# Antibody substitutions against an actinomycete ribonuclease P protein

The target is the protein component of ribonuclease P, the enzyme that trims precursor tRNAs, from Actinomycetes. The site joins an exposed, largely nonpolar stretch of helix to neighbouring loops.

Target sequence: MLPAANRLKKKSDFAIALSGRKINSKSFQLFLHRSTENAPPKAGLIVAKSVGNSVVRHRVARKLRHAISPILPLLPNGSLLVARAFPQSASEISSTQLSDEFEAALKKALA

Starting antibody Fv: VH: EVQLVESGGNLVQPGGSLRLSCEVSGFTISDDPYSWVRQAPGQGLEWLSIIAKKGFSLYAESVKDRFTISRPDSKNTLYLQMNSLRAEDTGTYFCARIPTSPSRYMDVWGQGTTVTVSS VL: DIQMTQSPSSLSASVGDRVTITCQASQDIGSNLNWYQQKPGKAPKLLIYGASTLQTGVSSKFSGSGSGTHFTLTISSLQPEDIATYYCQQGQEYPSSFGGGTKVEIK

Folding the sequences together gives this model.
Amino acid sequence: MLPAANRLKKKSDFAIALSGRKINSKSFQLFLHRSTENAPPKAGLIVAKSVGNSVVRHRVARKLRHAISPILPLLPNGSLLVARAFPQSASEISSTQLSDEFEAALKKALA
Amino acid sequence: EVQLVESGGNLVQPGGSLRLSCEVSGFTISDDPYSWVRQAPGQGLEWLSIIAKKGFSLYAESVKDRFTISRPDSKNTLYLQMNSLRAEDTGTYFCARIPTSPSRYMDVWGQGTTVTVSS
Amino acid sequence: DIQMTQSPSSLSASVGDRVTITCQASQDIGSNLNWYQQKPGKAPKLLIYGASTLQTGVSSKFSGSGSGTHFTLTISSLQPEDIATYYCQQGQEYPSSFGGGTKVEIK
């Protein structure tokens, strides 16, 4: 679970993140907005009903948080990160494969 | 009181390898990231790498692909594996703790361990 | 990557003098600038973090200011125990980076 200070909560912050650099992976889209704002990096998830029922969505959300959590402290300050799960493929992927996909996508977004 | 103690510095030939250790002592090892920083003789400080909780790491370009930082879950120790050493890697190596903060300051430092790579 | 340029590289001042050291970032880093003191043969010691916040246990003779790309460290009244090299460091992003250092001596 992400610390409260590192969670995207505001609708406006989600909108800002979604306007940032986009990287498509097999299981999700990654959005990264960078700024010089004096704030810790924040991350949020989009796991829509198209991904599956409540059980499936919670499982996908946990996998994404697990992938994000170890990397979040290392993002630049003022970073706003959003991961949007793709339907079906996100629900079928292993936690390890998802973490590998996330790390690769993030490296592209930071480049 | 958290204390960091580095060890493993030695004299090595160019192309050689060393493994440095940073032992964390005190009440409990924190979940904060830790960094290695080096200082060549008579020179300034150079940031080398950082490792976050659960092992994600980043490196300075100067040591990328030659140095590997690690932090085994079962130990109060972090390591710096240094391969393909060069004369310019000579210096004192410090480990440091980075508590959670936007400024990412290093609040606790070890005393350093000295690496000499003679050509 | 963010480069930190520190000036002067060395200075010499009299006991009791007010000393100012500057640090400039190649990019806007907000207030994410930290100051360290290093005495010969010793590890660096954190003085100030977040540009202006004094670390617990550090003398109030040290103060920091600035934001964006220009930062200063001030020693209000230089004393013999302040002979050291001072470094700035940016925490805006990784790779982190230090300034080249300012060696402070007494005349």

HC and LC denote the heavy and light chains, each numbered sequentially. Initially, HC CDR-H2 covers target P70, I71 and L74, while CDR-H3 and the LC reach the loops around target T36 and N77. All structures and binding effects here are computed, and none is measured. Each variant is built on, and compared with, the best design so far, called the incumbent.

## HC I50R and LC Y94H

Problem: What happens when HC I50R in CDR-H2 joins LC Y94H in CDR-L3?

Solution: The modelled interface deteriorates sharply. Both original side chains rest against target L74, and the variant has no reliable placement. A charge or a smaller polar ring may suit that leucine poorly, but the two effects cannot be separated.

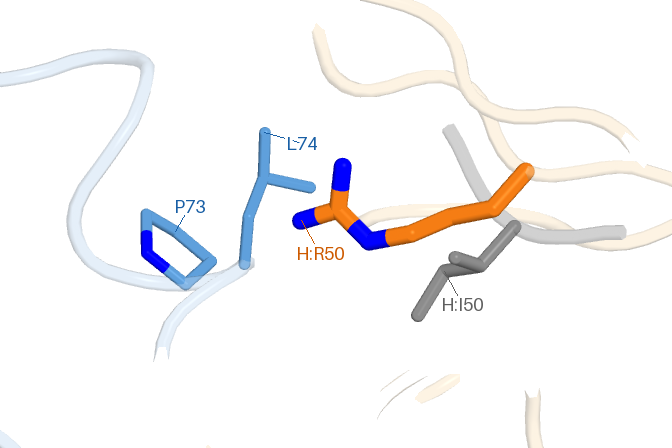
HC I50R near target P73 and L74, with the old side chain gray, the new one orange and target residues blue. Only one of the repeated predictions is pictured each time, with dashes for its possible hydrogen bonds; the text counts only contacts that most of the models share.

## LC D28S/S31A

Problem: Does LC D28S/S31A, in CDR-L1, alter predicted affinity?

Solution: Predicted affinity is essentially unchanged. LC S28 meets target T36 as the aspartate did, and LC position 31 still only grazes target N38. Elsewhere, HC F56 loses target P70. The acidic charge appears dispensable, and the incumbent stays.

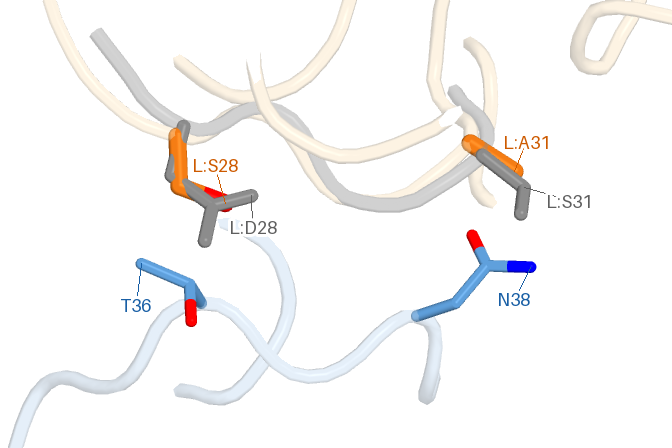
LC D28S/S31A with target T36 and N38.

## HC K53L

Problem: How does HC K53L, exchanging a charge for a nonpolar group in CDR-H2, fare?

Solution: Computed binding holds level. The lysine has no lasting target contact, and the leucine merely brushes target P70, so it probably buries little surface. HC P33 picks up target L74, but the substitution is not kept.

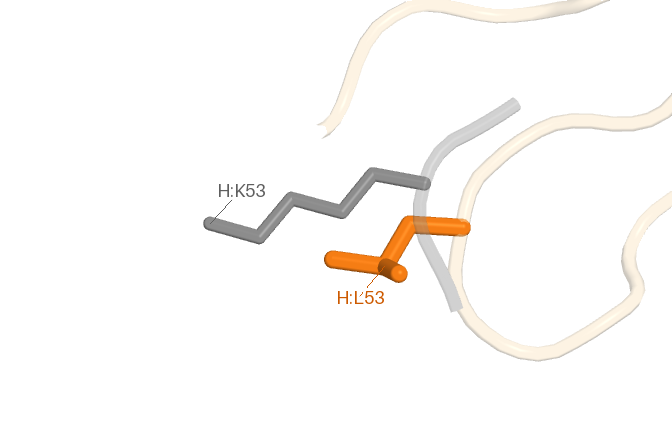
HC K53L, with no target residue near enough to draw.

## HC L58G and LC Q92G

Problem: What follows from removing side chains with HC L58G and LC Q92G?

Solution: The variant is expected to be a much weaker binder. HC L58 had leaned on target L74, while LC Q92 hydrogen-bonded to the backbone of target S35 and N77. With the glycines, no dependable complex emerges. Lost contacts or added flexibility at either position could be responsible.

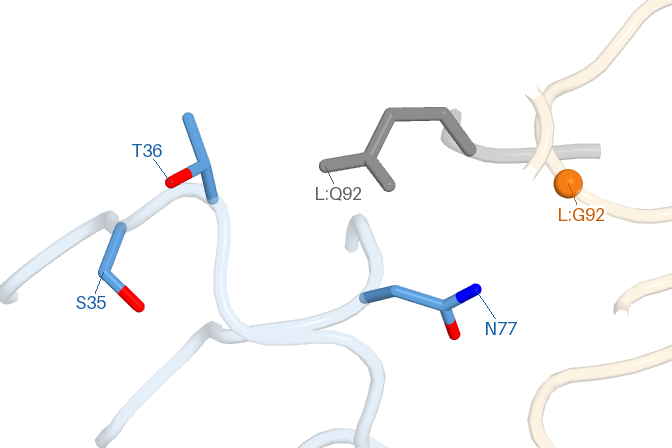
LC Q92G beside target S35, T36 and N77.

## LC Y94L

Problem: What does leucine do in place of tyrosine in LC Y94L?

Solution: Predicted affinity is far lower. The tyrosine lies against target L74, whereas the leucine variant cannot be positioned with confidence. Since this substitution comes alone, it suggests that nonpolar character is insufficient here and that tyrosine's shape or hydroxyl matters.

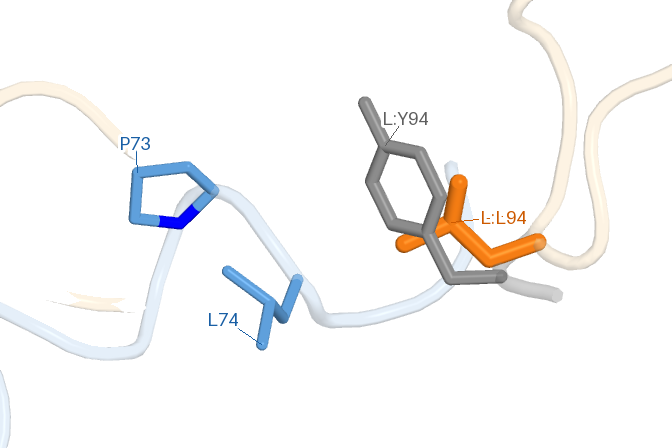
LC Y94L near target P73 and L74.

## HC K53L and LC Q92F

Problem: How does HC K53L behave when paired with LC Q92F?

Solution: The modelled interface improves, and both substitutions enter the incumbent. LC F92 gives up glutamine's side-chain hydrogen bonds but spreads across target T36, P76 and N77, retaining the backbone-to-backbone bond with N77. HC S103 gains a backbone hydrogen bond to target N38, while HC F56 loses target E103.

HC L53 makes no consistent contact and was neutral alone. The phenylalanine is therefore the likely source of the gain, perhaps because a broad ring covers the proline and threonine well.

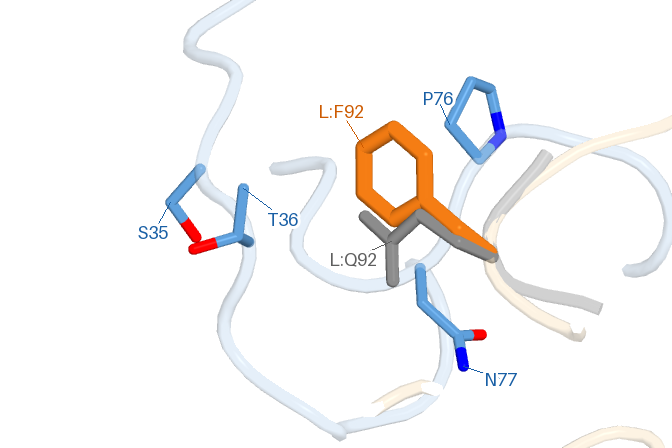
LC Q92F among target S35, T36, P76 and N77.

## HC R104V

Problem: What is the effect of HC R104V, which puts a short branched side chain in CDR-H3?

Solution: Computed binding goes up substantially, and this variant becomes the incumbent. The arginine hydrogen-bonded to target N77 and the backbone of target P73 and L75. Valine instead nestles against target P76, and the antibody settles differently.

HC P33 now meets target P73 and L74, while HC I50 and L58 ease off L74. HC F56 leaves target P70, regains E103, and in this arrangement lies along L106, K107 and L110. LC Y94 hydrogen-bonds to the target L74 backbone. Removing the long, charged side chain plausibly permits a better overall fit, outweighing its lost bonds.

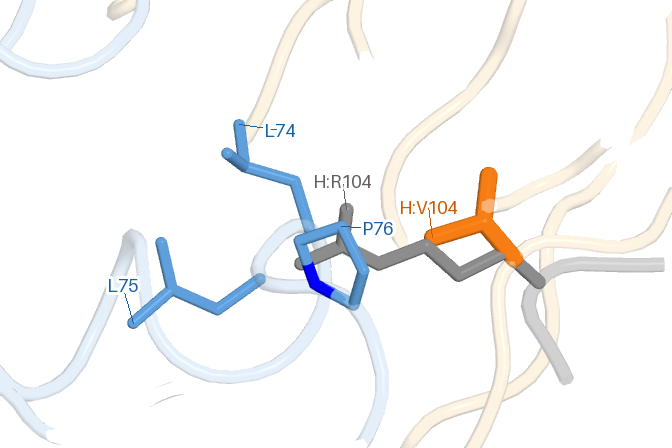
HC R104V with target L74, L75 and P76, the old binder superimposed on the new pose.

## HC L53F and LC Y94K

Problem: Where does combining HC L53F with LC Y94K lead?

Solution: Predicted affinity is much lower. HC F53 loses the leucine's faint contact with target P70. LC K94 still touches target L74, but its hydrogen bond goes to the L75 backbone instead. The antibody moves, bringing HC I50, A52 and L58 onto target L74 and pulling HC F56 off target L106, K107 and L110. That uncovered helix may explain the loss, though neither substitution is isolated.

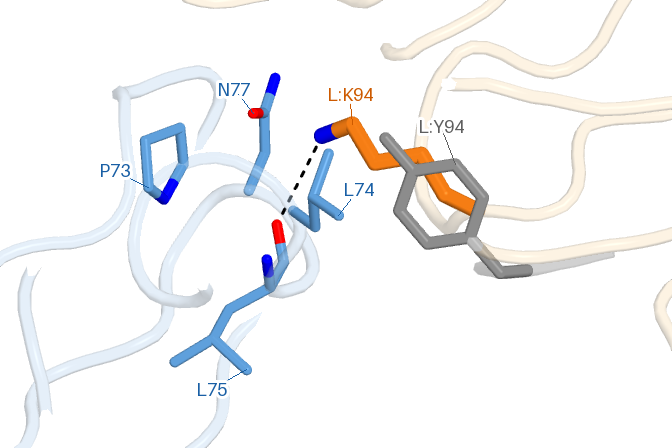
LC Y94K with target P73, L74, L75 and N77, the old binder superimposed on the new pose.

## HC L58N/V104I

Problem: What results from HC L58N/V104I, one polar substitution and one slight enlargement?

Solution: The modelled interface deteriorates severely. In the incumbent, HC L58 skims target K107 and L110, and HC V104 fits against target P76. The variant finds no trustworthy arrangement. Isoleucine might crowd the proline, but the asparagine could equally be at fault.

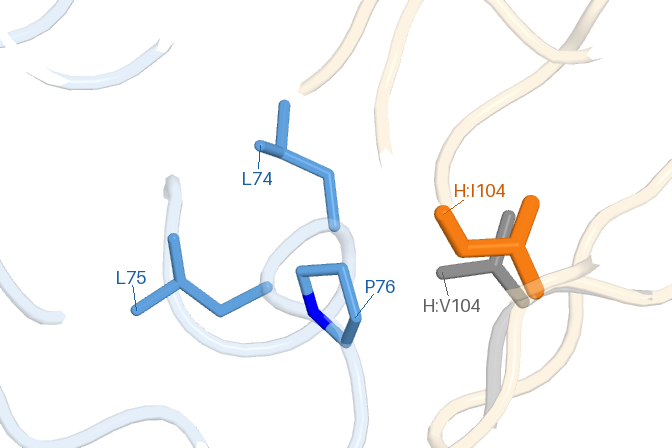
HC V104I with target L74, L75 and P76, the variant superimposed on the earlier design's pose.

## HC T100I

Problem: How does the interface respond to HC T100I in CDR-H3?

Solution: Computed binding goes down. Threonine and isoleucine both contact target P73, so the contacts do not explain the decline. Threonine's smaller size or its hydroxyl may suit the loop better.

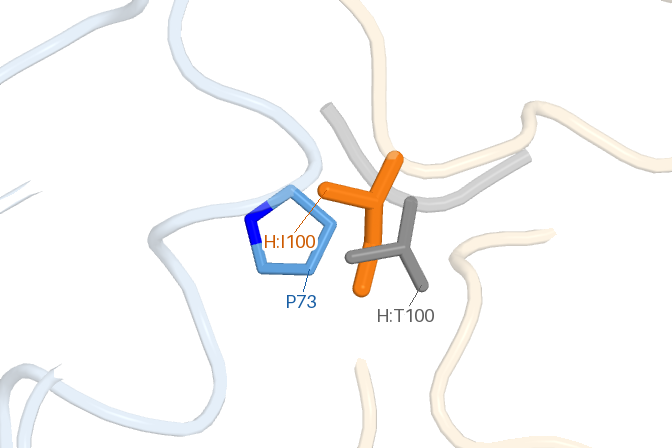
HC T100I beside target P73.

## HC S103A and LC Y94F

Problem: What happens when HC S103A and LC Y94F each remove a hydroxyl?

Solution: A considerably weaker binder is expected. HC position 103 remains at the fringe of target N77. LC F94 still lies against target L74 but lacks the hydrogen bond to its backbone. HC V104 loses target P76 as HC I50 and A52 close on L74. The missing tyrosine bond is a plausible cause, although the serine substitution may contribute.

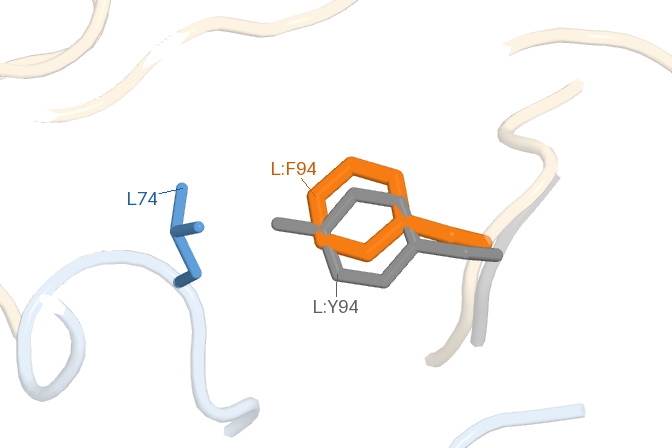
LC Y94F beside target L74.

## LC G30I

Problem: What does adding a bulky side chain to CDR-L1 with LC G30I do?

Solution: Predicted affinity is markedly lower. Isoleucine presses on target T36, which glycine scarcely reached, but LC F92 loses target S35 and T36, and HC V104 loses target P76. A salt bridge from LC E93 to target R34 and contacts from HC I50 and A52 to target L74 do not compensate. The added bulk seems to displace more useful contacts.

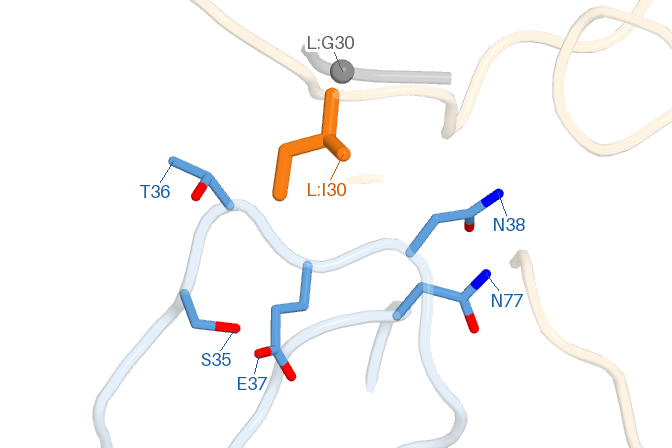
LC G30I with target S35, T36, E37, N38 and N77.

## LC G30A

Problem: And what about just a methyl group there, with LC G30A?

Solution: Computed binding again goes down steeply. Alanine also makes fuller contact with target T36 than glycine, and HC I50 and A52 again move onto target L74. Since both sizes cost so much, this position may need glycine's clearance or its backbone freedom.

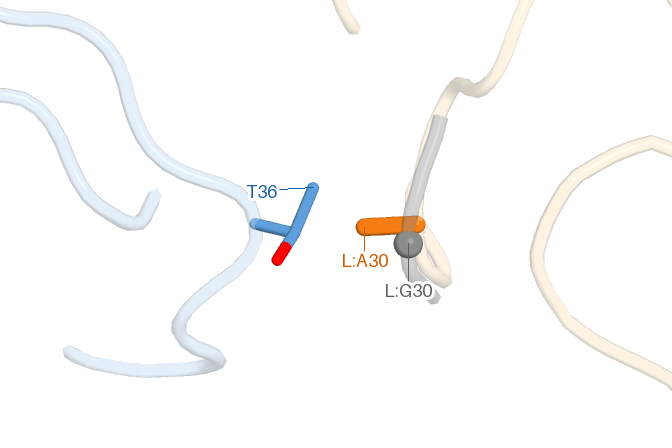
LC G30A beside target T36.

## HC I50V/F56M

Problem: How does CDR-H2 respond to HC I50V/F56M?

Solution: The modelled interface deteriorates greatly. HC V50 engages target L74 more than isoleucine did. HC M56 retains phenylalanine's contacts with target I71, L74, E103, L106 and K107, but misses L110. HC T100 loses target P73, HC V104 loses P76, and LC Y94 loses its hydrogen bond, despite new contacts from HC A52 and LC E93. A flexible methionine may brace the helices less well than a ring, though the valine's share is unknown.

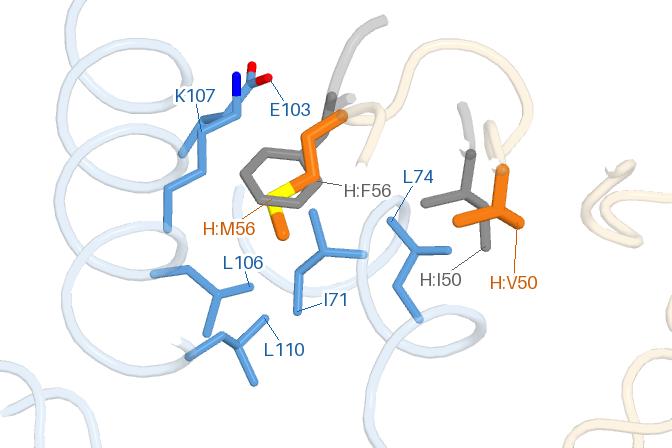
HC I50V/F56M with target I71, L74, E103, L106, K107 and L110.

## LC I29D/F92K

Problem: What comes of introducing opposite charges with LC I29D/F92K?

Solution: This variant is expected to be a far weaker binder. In the incumbent, LC I29 hardly reaches target T36, while LC F92 covers target R34, S35 and T36 and makes a backbone hydrogen bond to R34. The variant yields no credible docking. Lysine might be repelled by target R34, or aspartate might unsettle CDR-L1.

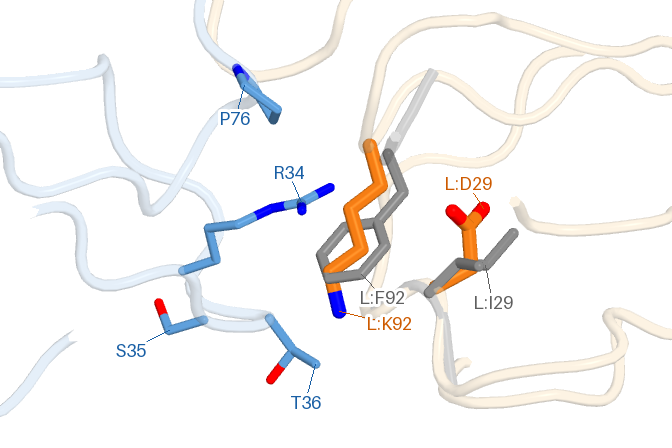
LC I29D/F92K with target R34, S35, T36 and P76.

## HC S103H

Problem: Does the larger polar side chain of HC S103H matter?

Solution: Predicted affinity stays about the same. Histidine hydrogen-bonds to target N77, which serine only brushed. Such a bond may simply replace one with water, bringing little net benefit. The incumbent keeps its serine.

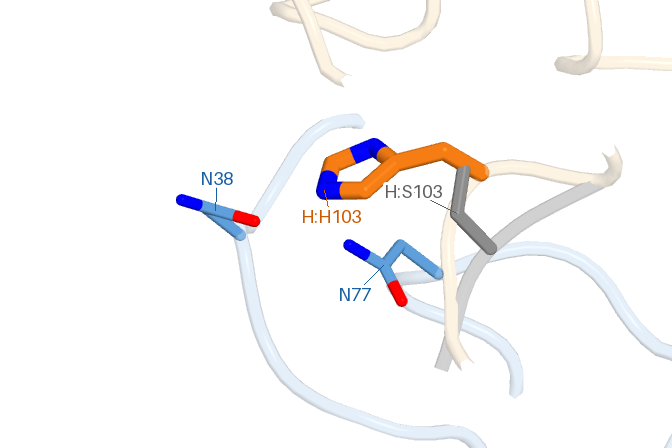
HC S103H near target N38 and N77.

## LC D28Q/N32S

Problem: What effect does LC D28Q/N32S have in CDR-L1?

Solution: Computed binding shows no clear change. Before and after, LC position 28 only grazes target T36, and LC position 32 only grazes target N77. These marginal contacts apparently tolerate other polar residues, and the incumbent stands.

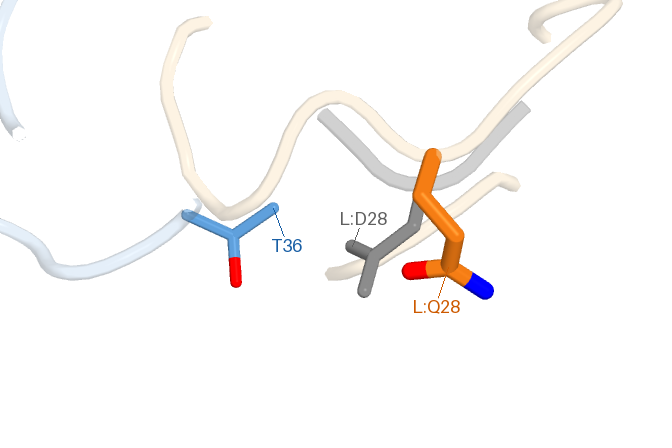
LC D28Q beside target T36.

## What the target wants

The best design overall carries HC K53L/R104V and LC Q92F. Its complex is modelled with confidence, and its predicted affinity is far higher than at the start.

Final sequence: VH: EVQLVESGGNLVQPGGSLRLSCEVSGFTISDDPYSWVRQAPGQGLEWLSIIALKGFSLYAESVKDRFTISRPDSKNTLYLQMNSLRAEDTGTYFCARIPTSPSVYMDVWGQGTTVTVSS VL: DIQMTQSPSSLSASVGDRVTITCQASQDIGSNLNWYQQKPGKAPKLLIYGASTLQTGVSSKFSGSGSGTHFTLTISSLQPEDIATYYCQQGFEYPSSFGGGTKVEIK

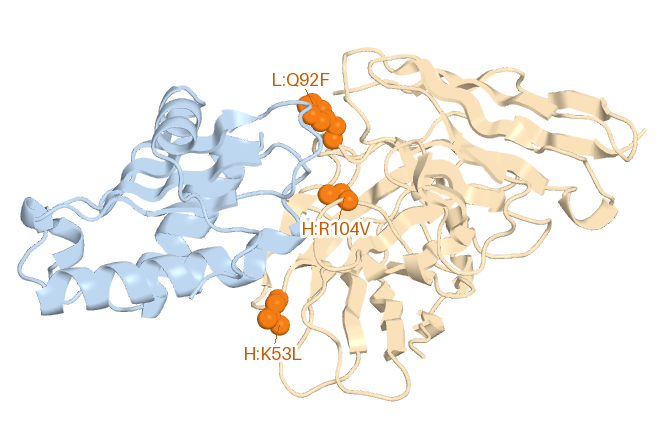
The whole final complex, with the target pale blue, the binder pale orange and side chains that differ from the start as orange spheres.

The predictions favor compact, largely nonpolar coverage of the target's helices and prolines. HC F56 spans target I71, L74, E103, L106, K107 and L110, supported by HC A52 at I71, HC K54 at P70, and HC P33 and T100 at P73. Compact valine at HC 104 suits target P76 much better than arginine does. An aromatic ring at LC 92 covers target R34 to T36, and tyrosine at LC 94 offers target L74 both a ring and a hydrogen bond to its backbone.

The predictions argue against side chains at LC G30, isoleucine at HC T100 and replacing LC Y94. Paired substitutions also suggest caution at HC I50, F56 and L58. HC 53 and 103 and LC 28, 31 and 32 appear more tolerant. Extra contacts are not automatically useful: those that draw HC I50 and A52 onto target L74 repeatedly accompany weaker computed binding, so the arrangement as a whole is what to preserve.